Q: The target is a PaRep2b domain-containing protein from an unclassified Pyrobaculum, possibly a single domain of it: MEEGRSRSALRLVGLERDGVKVLDVKTEEKDDKLYVTLRAEVDGAAGEYKITFYREGSGARRLMFYVKGEEAVARVVKLVEVLTGERPSVAERPDGLTRIGGAGRHIDALARYEELREAIERWSNR

The starting nanobody, numbered sequentially like the target, is: EVQLVESGGGLVQAGGSLRLSCVASGITFSSDPIAWYRQPPGNERDWVATIFEPDELYADSVKGRFTVSRDNAKNTLYLQMNSLEPEDTATYYCWDFDREIWGQGTLVTVSS

Predicted complex (target, then binder):
Amino acid sequence: MEEGRSRSALRLVGLERDGVKVLDVKTEEKDDKLYVTLRAEVDGAAGEYKITFYREGSGARRLMFYVKGEEAVARVVKLVEVLTGERPSVAERPDGLTRIGGAGRHIDALARYEELREAIERWSNR
Amino acid sequence: EVQLVESGGGLVQAGGSLRLSCVASGITFSSDPIAWYRQPPGNERDWVATIFEPDELYADSVKGRFTVSRDNAKNTLYLQMNSLEPEDTATYYCWDFDREIWGQGTLVTVSS
């Protein structure tokens, strides 16, 4: 019998929680990066969210989004909080884009989803 | 390893035009976003233009005169500079948001 805390129950596609509904996910490894594209509704607004996983010069694992506009920033912040349980960092840029960032804790939380686990683990162990 | 190489700079008279190119080598250039910056002599780098598809974003000082574009098949970012002014004199750099790296720069000198 599956234990009551089965890890196999954590699925990303079809997730519906706190106004976030994940409809689809794609992953692509290219060069030294992992790209994760989510199709999701956040508070009723459909969108496509591209997450870039990269390593800093120190080797530290990071993720980021670039977004334009206050409403899009709010949706990405909510998306990250709902999916990972942690708030991302938010930094405005001179061109009007906003960089939204996460660290190893966010990445590890995302790796618990079945659709992302293998891709994140493979990228992490490179 | 990804490298960014700018080209197309040179000496041009005020009112003239130049087209800058930035070519990514090694591997696929990130498609979004990508930017041009410039560093006037003795000054800090200033933002010029960004492609963040479908949008093109421009600093106020260059709107209507500069156009940023790209050719994804060639891993190349372009900056078309028209109606150049002496204040546009600078070393122009491209910047890859994903890797947070700069190119080596290409010098544009606009003479009056």

A: All structures and effects here are computed predictions of the interface, not measurements.

Q: What does L57V do in the binder's CDR2?

A: It is predicted to impair binding. Leucine rests against target K68 and L97, and the shorter valine may not reach them, though the variant has no reliable pose to check.

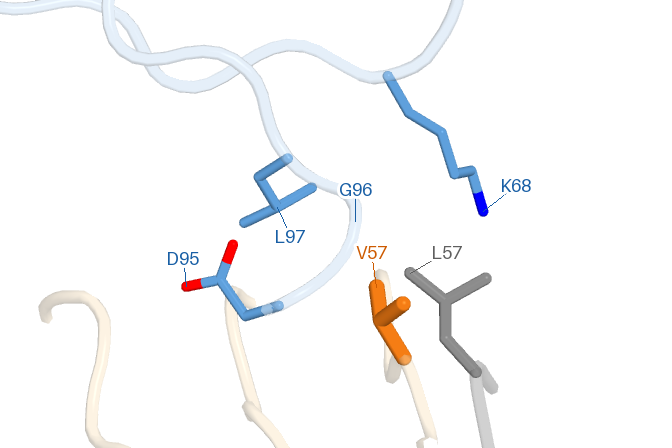
L57V near target K68, D95 and L97, with the old side chain gray, the new one orange and target residues blue. The close-ups each come from a single predicted structure, whose polar contacts are dashed; the text goes by what most predictions agree on, which may be fewer bonds.

Q: How about T28E+D98S, in CDR1 and CDR3?

A: The pair is predicted to be neutral. E28 adds a salt bridge to target K30 but sits near the like-charged target D31. S98 still touches target K33 while giving up aspartate's contacts with Y35 and M64. Gains and losses may cancel.

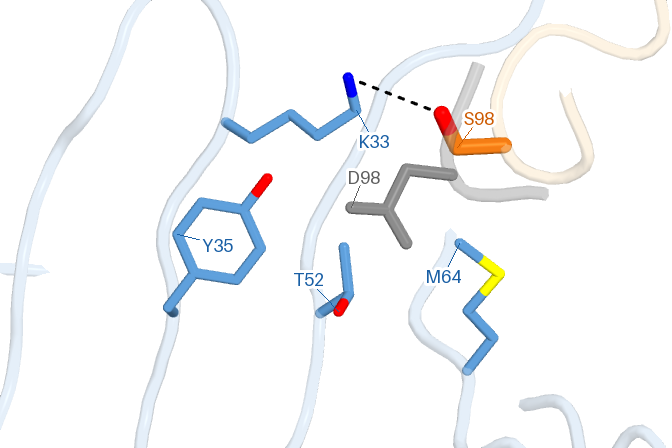
D98S beside target K33, Y35 and M64.

Q: And E100R in CDR3?

A: Computed binding goes down. E100 forms a salt bridge with target R99, so arginine probably swaps attraction for repulsion. No dependable pose emerges.

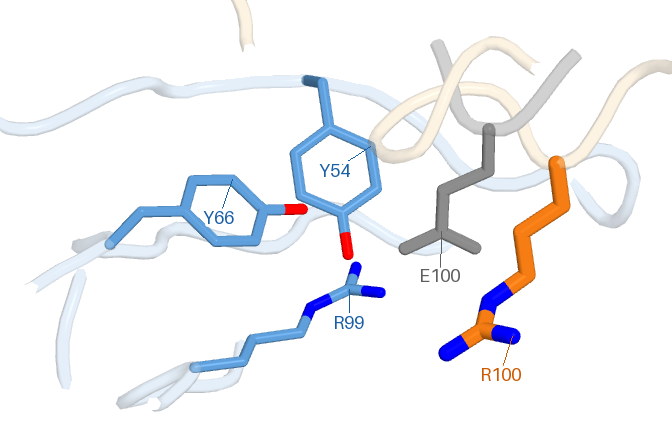
E100R with target Y54, Y66 and R99.

Q: What about F97W+R99E, also in CDR3?

A: This is predicted to be deleterious. F97 lies against target Y66 and R93, and binder R99 pairs with target D31 and D32. Tryptophan might crowd its site, or glutamate might repel those acids, but the placement is too uncertain to tell.

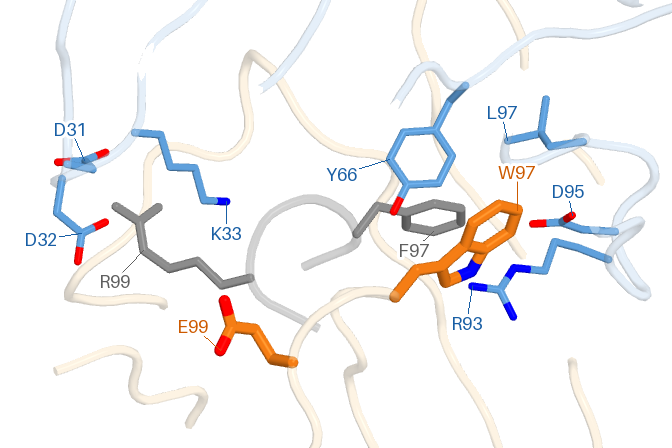
F97W+R99E with target D31, D32, Y66 and R93.

Q: What follows from I27L+L57Y?

A: Computed binding falls sharply, leaving no trustworthy pose. I27 in CDR1 normally touches target D31. Tyrosine may fit poorly where leucine meets target K68 and L97, but neither substitution can be singled out.

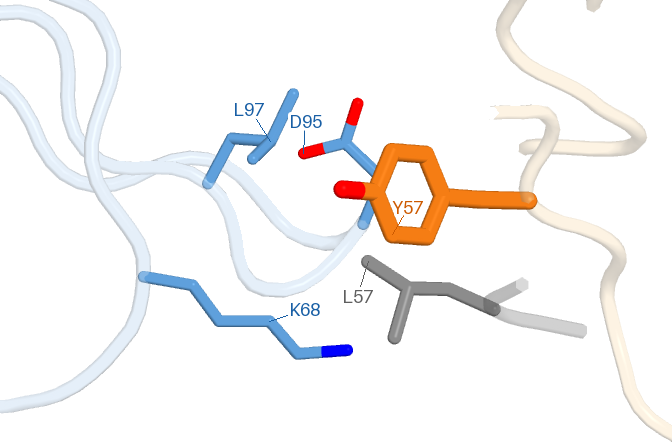
L57Y near target K68, D95 and L97.

Q: How does S31D+F97D fare?

A: It is predicted to improve binding and becomes the current lead. In CDR1, S31 only grazes target K50, whereas aspartate forms a salt bridge with it. D97 trades phenylalanine's packing for salt bridges to target R93 and R99. Acids plausibly suit these basic strands, though the credit cannot be divided.

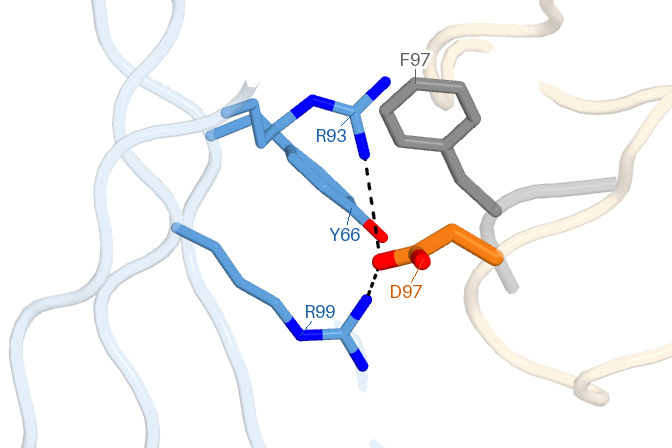
F97D with target Y66, R93 and R99, the old binder laid onto the new pose.

Q: On that lead, what does D98E+R99Y do?

A: Computed binding holds steady, so the lead stays. E98 touches target K33 and M64 but lacks aspartate's salt bridge to K33 and hydrogen bond to Y66. Y99 replaces a salt bridge to target D32 with hydrogen bonds to D32 and K33. Removing arginine's positive charge beside K33 may offset the losses.

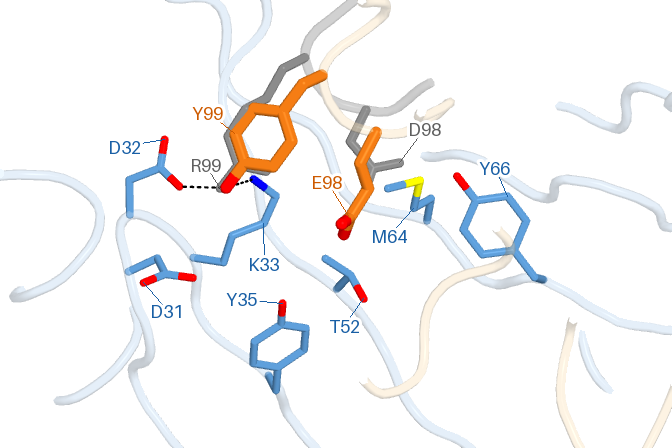
D98E+R99Y with target D32, K33, M64 and Y66.

Q: And T28S?

A: It is predicted to be neutral. Serine keeps threonine's contact with target K30 and the backbone hydrogen bond to target D31, suggesting the methyl group matters little.

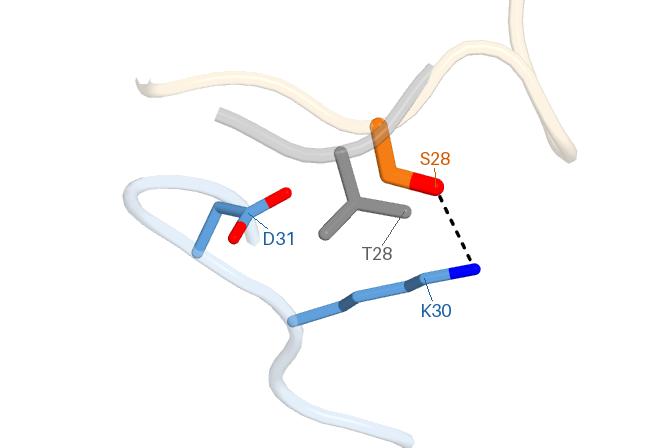
T28S beside target K30 and D31.

Q: What happens with T50W+D98L?

A: The variant is predicted to impair binding. In CDR2, T50 hydrogen bonds to target D95, whereas tryptophan lies against target Y66 and R93. L98 touches target Y54 and M64 but loses aspartate's polar links to K33 and Y66. The pose shifts, perhaps to accommodate the large ring.

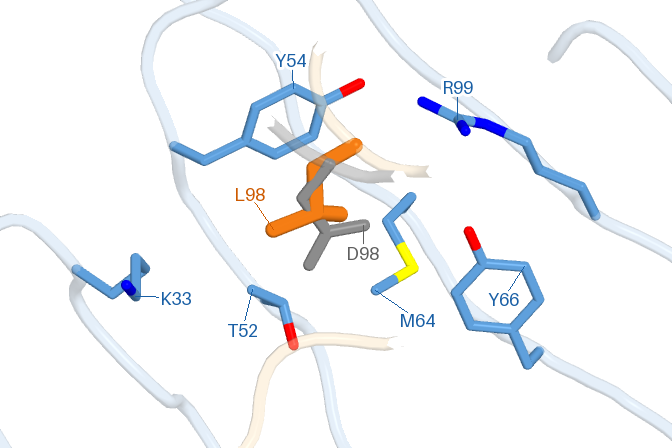
D98L with target K33, Y54, M64 and Y66.

Q: What about P33L+T50Y?

A: This pair is predicted to be strongly deleterious. P33 in CDR1 touches target Y66, R93 and L97, while leucine here keeps only Y66. Y50 rests on target D95 and L97 without threonine's hydrogen bond, and binder L57 loses its contact with target L97.

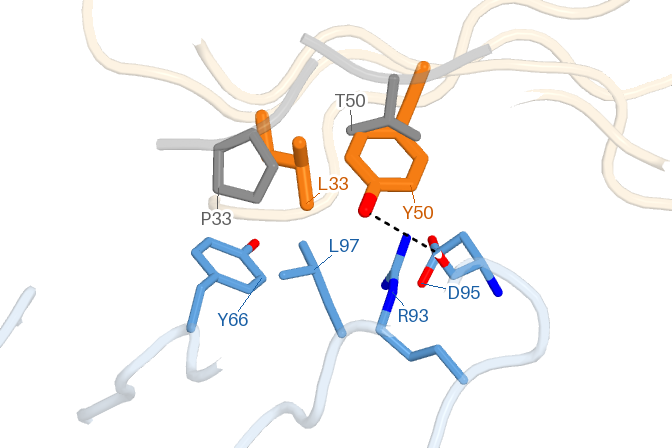
P33L+T50Y with target Y66, R93, D95 and L97.

Q: And P33L alone?

A: Computed binding goes up, making this the current lead. Leucine sits against target Y66 and R93, perhaps filling that space better than proline. Binder D31 gains a salt bridge to target K30, and binder D97 now touches Y66. The contrast points to T50Y as the problem in the previous pair.

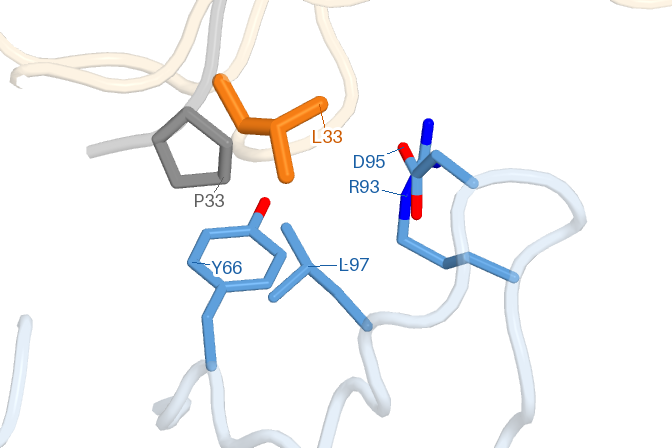
P33L with target Y66, R93 and L97.

Q: What does D31N+L33A do to it?

A: Computed binding drops steeply. N31 touches target Y35 but gives up the salt bridge to K30, and A33 keeps target Y66 but no longer reaches R93. Lost charge, lost bulk or both could be responsible.

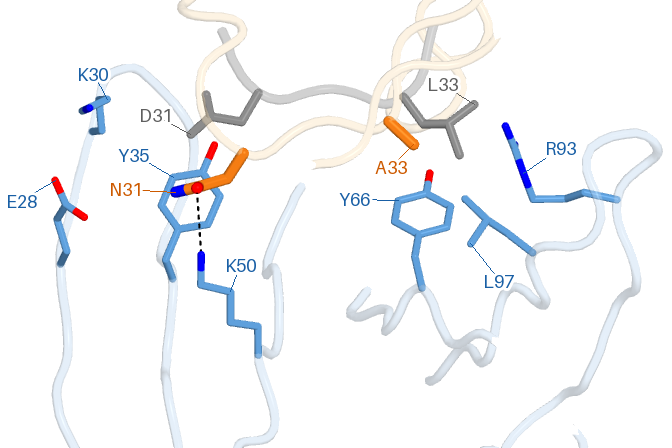
D31N+L33A with target K30, Y35, Y66 and R93.

Q: How about L33P+D98Y?

A: Together they are predicted to be neutral, and the lead is unchanged. Proline touches target Y66 without leucine's contact with R93. Y98 loses the salt bridge to target K33 but spreads across K33, T52, Y54, M64 and Y66. Since leucine outperforms proline earlier, that broad packing may be compensating.

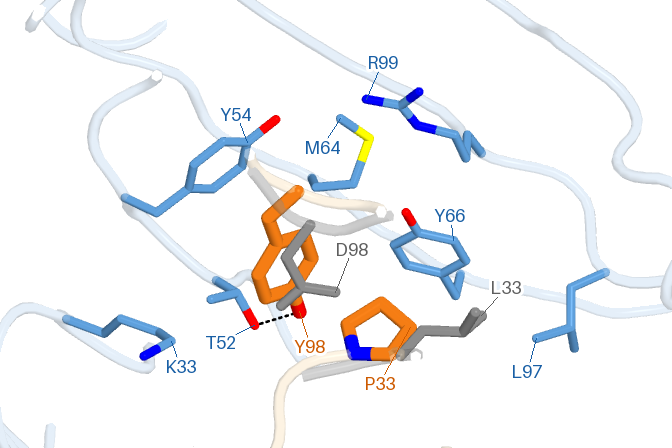
L33P+D98Y with target K33, T52, Y54, M64 and Y66.

Q: And P54D+D98M?

A: This variant is predicted to be beneficial and becomes the current lead. M98 exchanges the salt bridge for packing against target K33, T52, Y54 and M64, a surface that may suit a flexible nonpolar chain. CDR2 position 54 makes no lasting target contact before or after, but neighboring binder E53 gains a salt bridge to target K50, so either substitution could contribute.

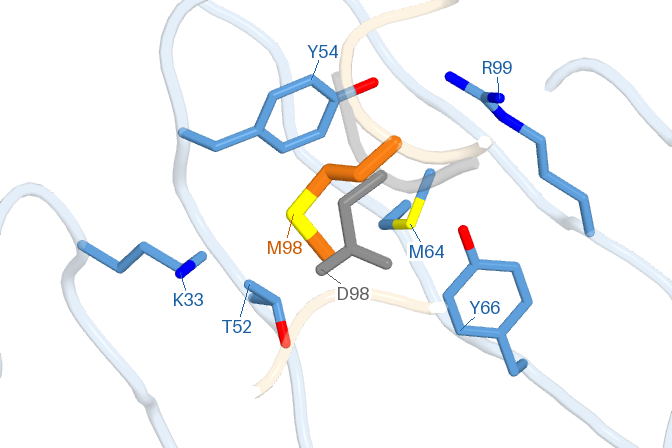
D98M with target K33, T52, Y54 and M64.

Q: What does T28S+L57I change?

A: Computed binding stays about level. Serine keeps threonine's contact with target D31 and adds a hydrogen bond. Isoleucine touches target D95 and L97 just as leucine does, so its similar size may be enough.

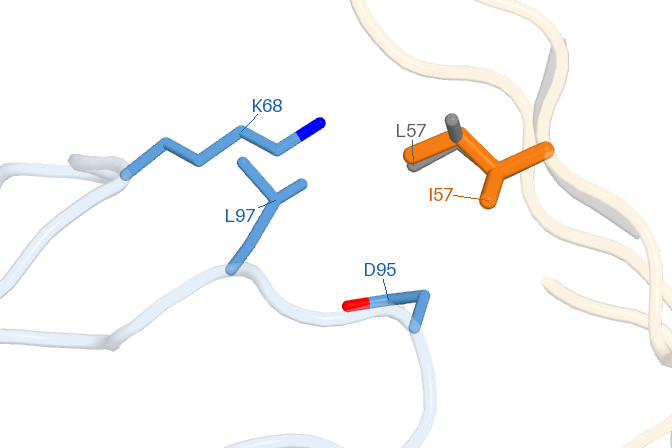
L57I near target K68, D95 and L97.

Q: And F52I in CDR2?

A: It is predicted to be neutral and is not kept. Isoleucine retains phenylalanine's contact with target Y66 and adds L97, while binder D31 loses touch with target Y35. An aromatic ring seems unnecessary here.

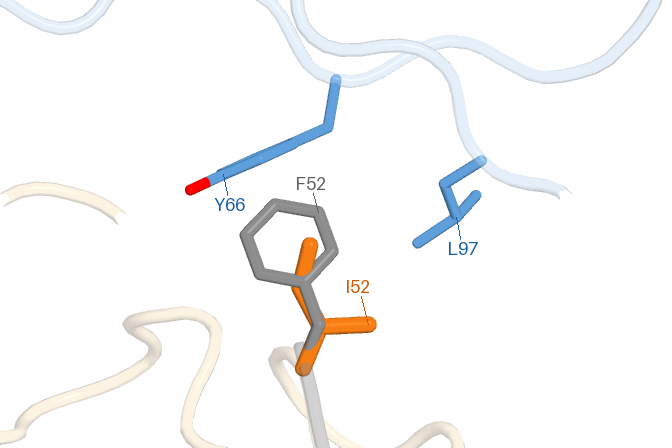
F52I beside target Y66 and L97.

Q: Which design is best overall?

A: The one carrying S31D+P33L+P54D+F97D+D98M. Its predicted binding is far better than the start's, with a confidently modelled interface: EVQLVESGGGLVQAGGSLRLSCVASGITFSDDLIAWYRQPPGNERDWVATIFEDDELYADSVKGRFTVSRDNAKNTLYLQMNSLEPEDTATYYCWDDMREIWGQGTLVTVSS

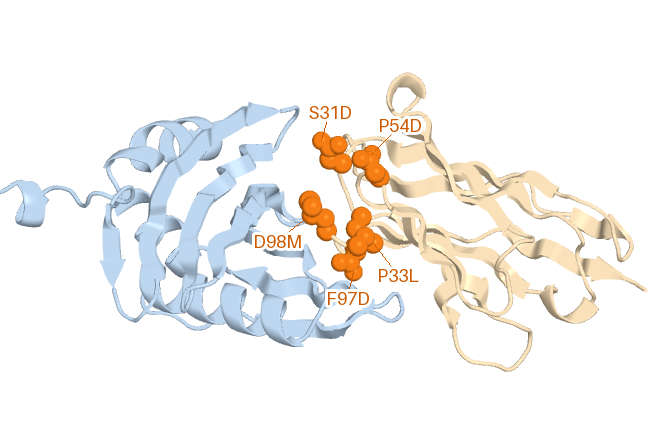
The final complex, with the target pale blue, the binder pale orange and side chains that differ from the start as orange spheres.

Q: What does this target want from a binder?

A: The predictions favor acids facing its basic residues: binder D31 at target K30, D97 at R93 and R99, and E100 at R99. Binder D32, E53 and D55 also pair with target K33, K50 and K68, though they are never varied.

Among those charges, the predictions favor nonpolar packing: leucine at binder 33 against target Y66 and R93, leucine or isoleucine at 57 against L97, and phenylalanine or isoleucine at 52 against Y66. Methionine at 98 covers target Y54 and M64 in the best design, although several side chains appear tolerated there. Small, polar T50 fits beside target D95.

They argue against arginine at binder 100, valine at 57 and large aromatics at 50, especially tyrosine. From paired substitutions only, they also caution against tyrosine at 57, tryptophan at 97 with glutamate at 99, and removing the charge at 31 while shrinking 33.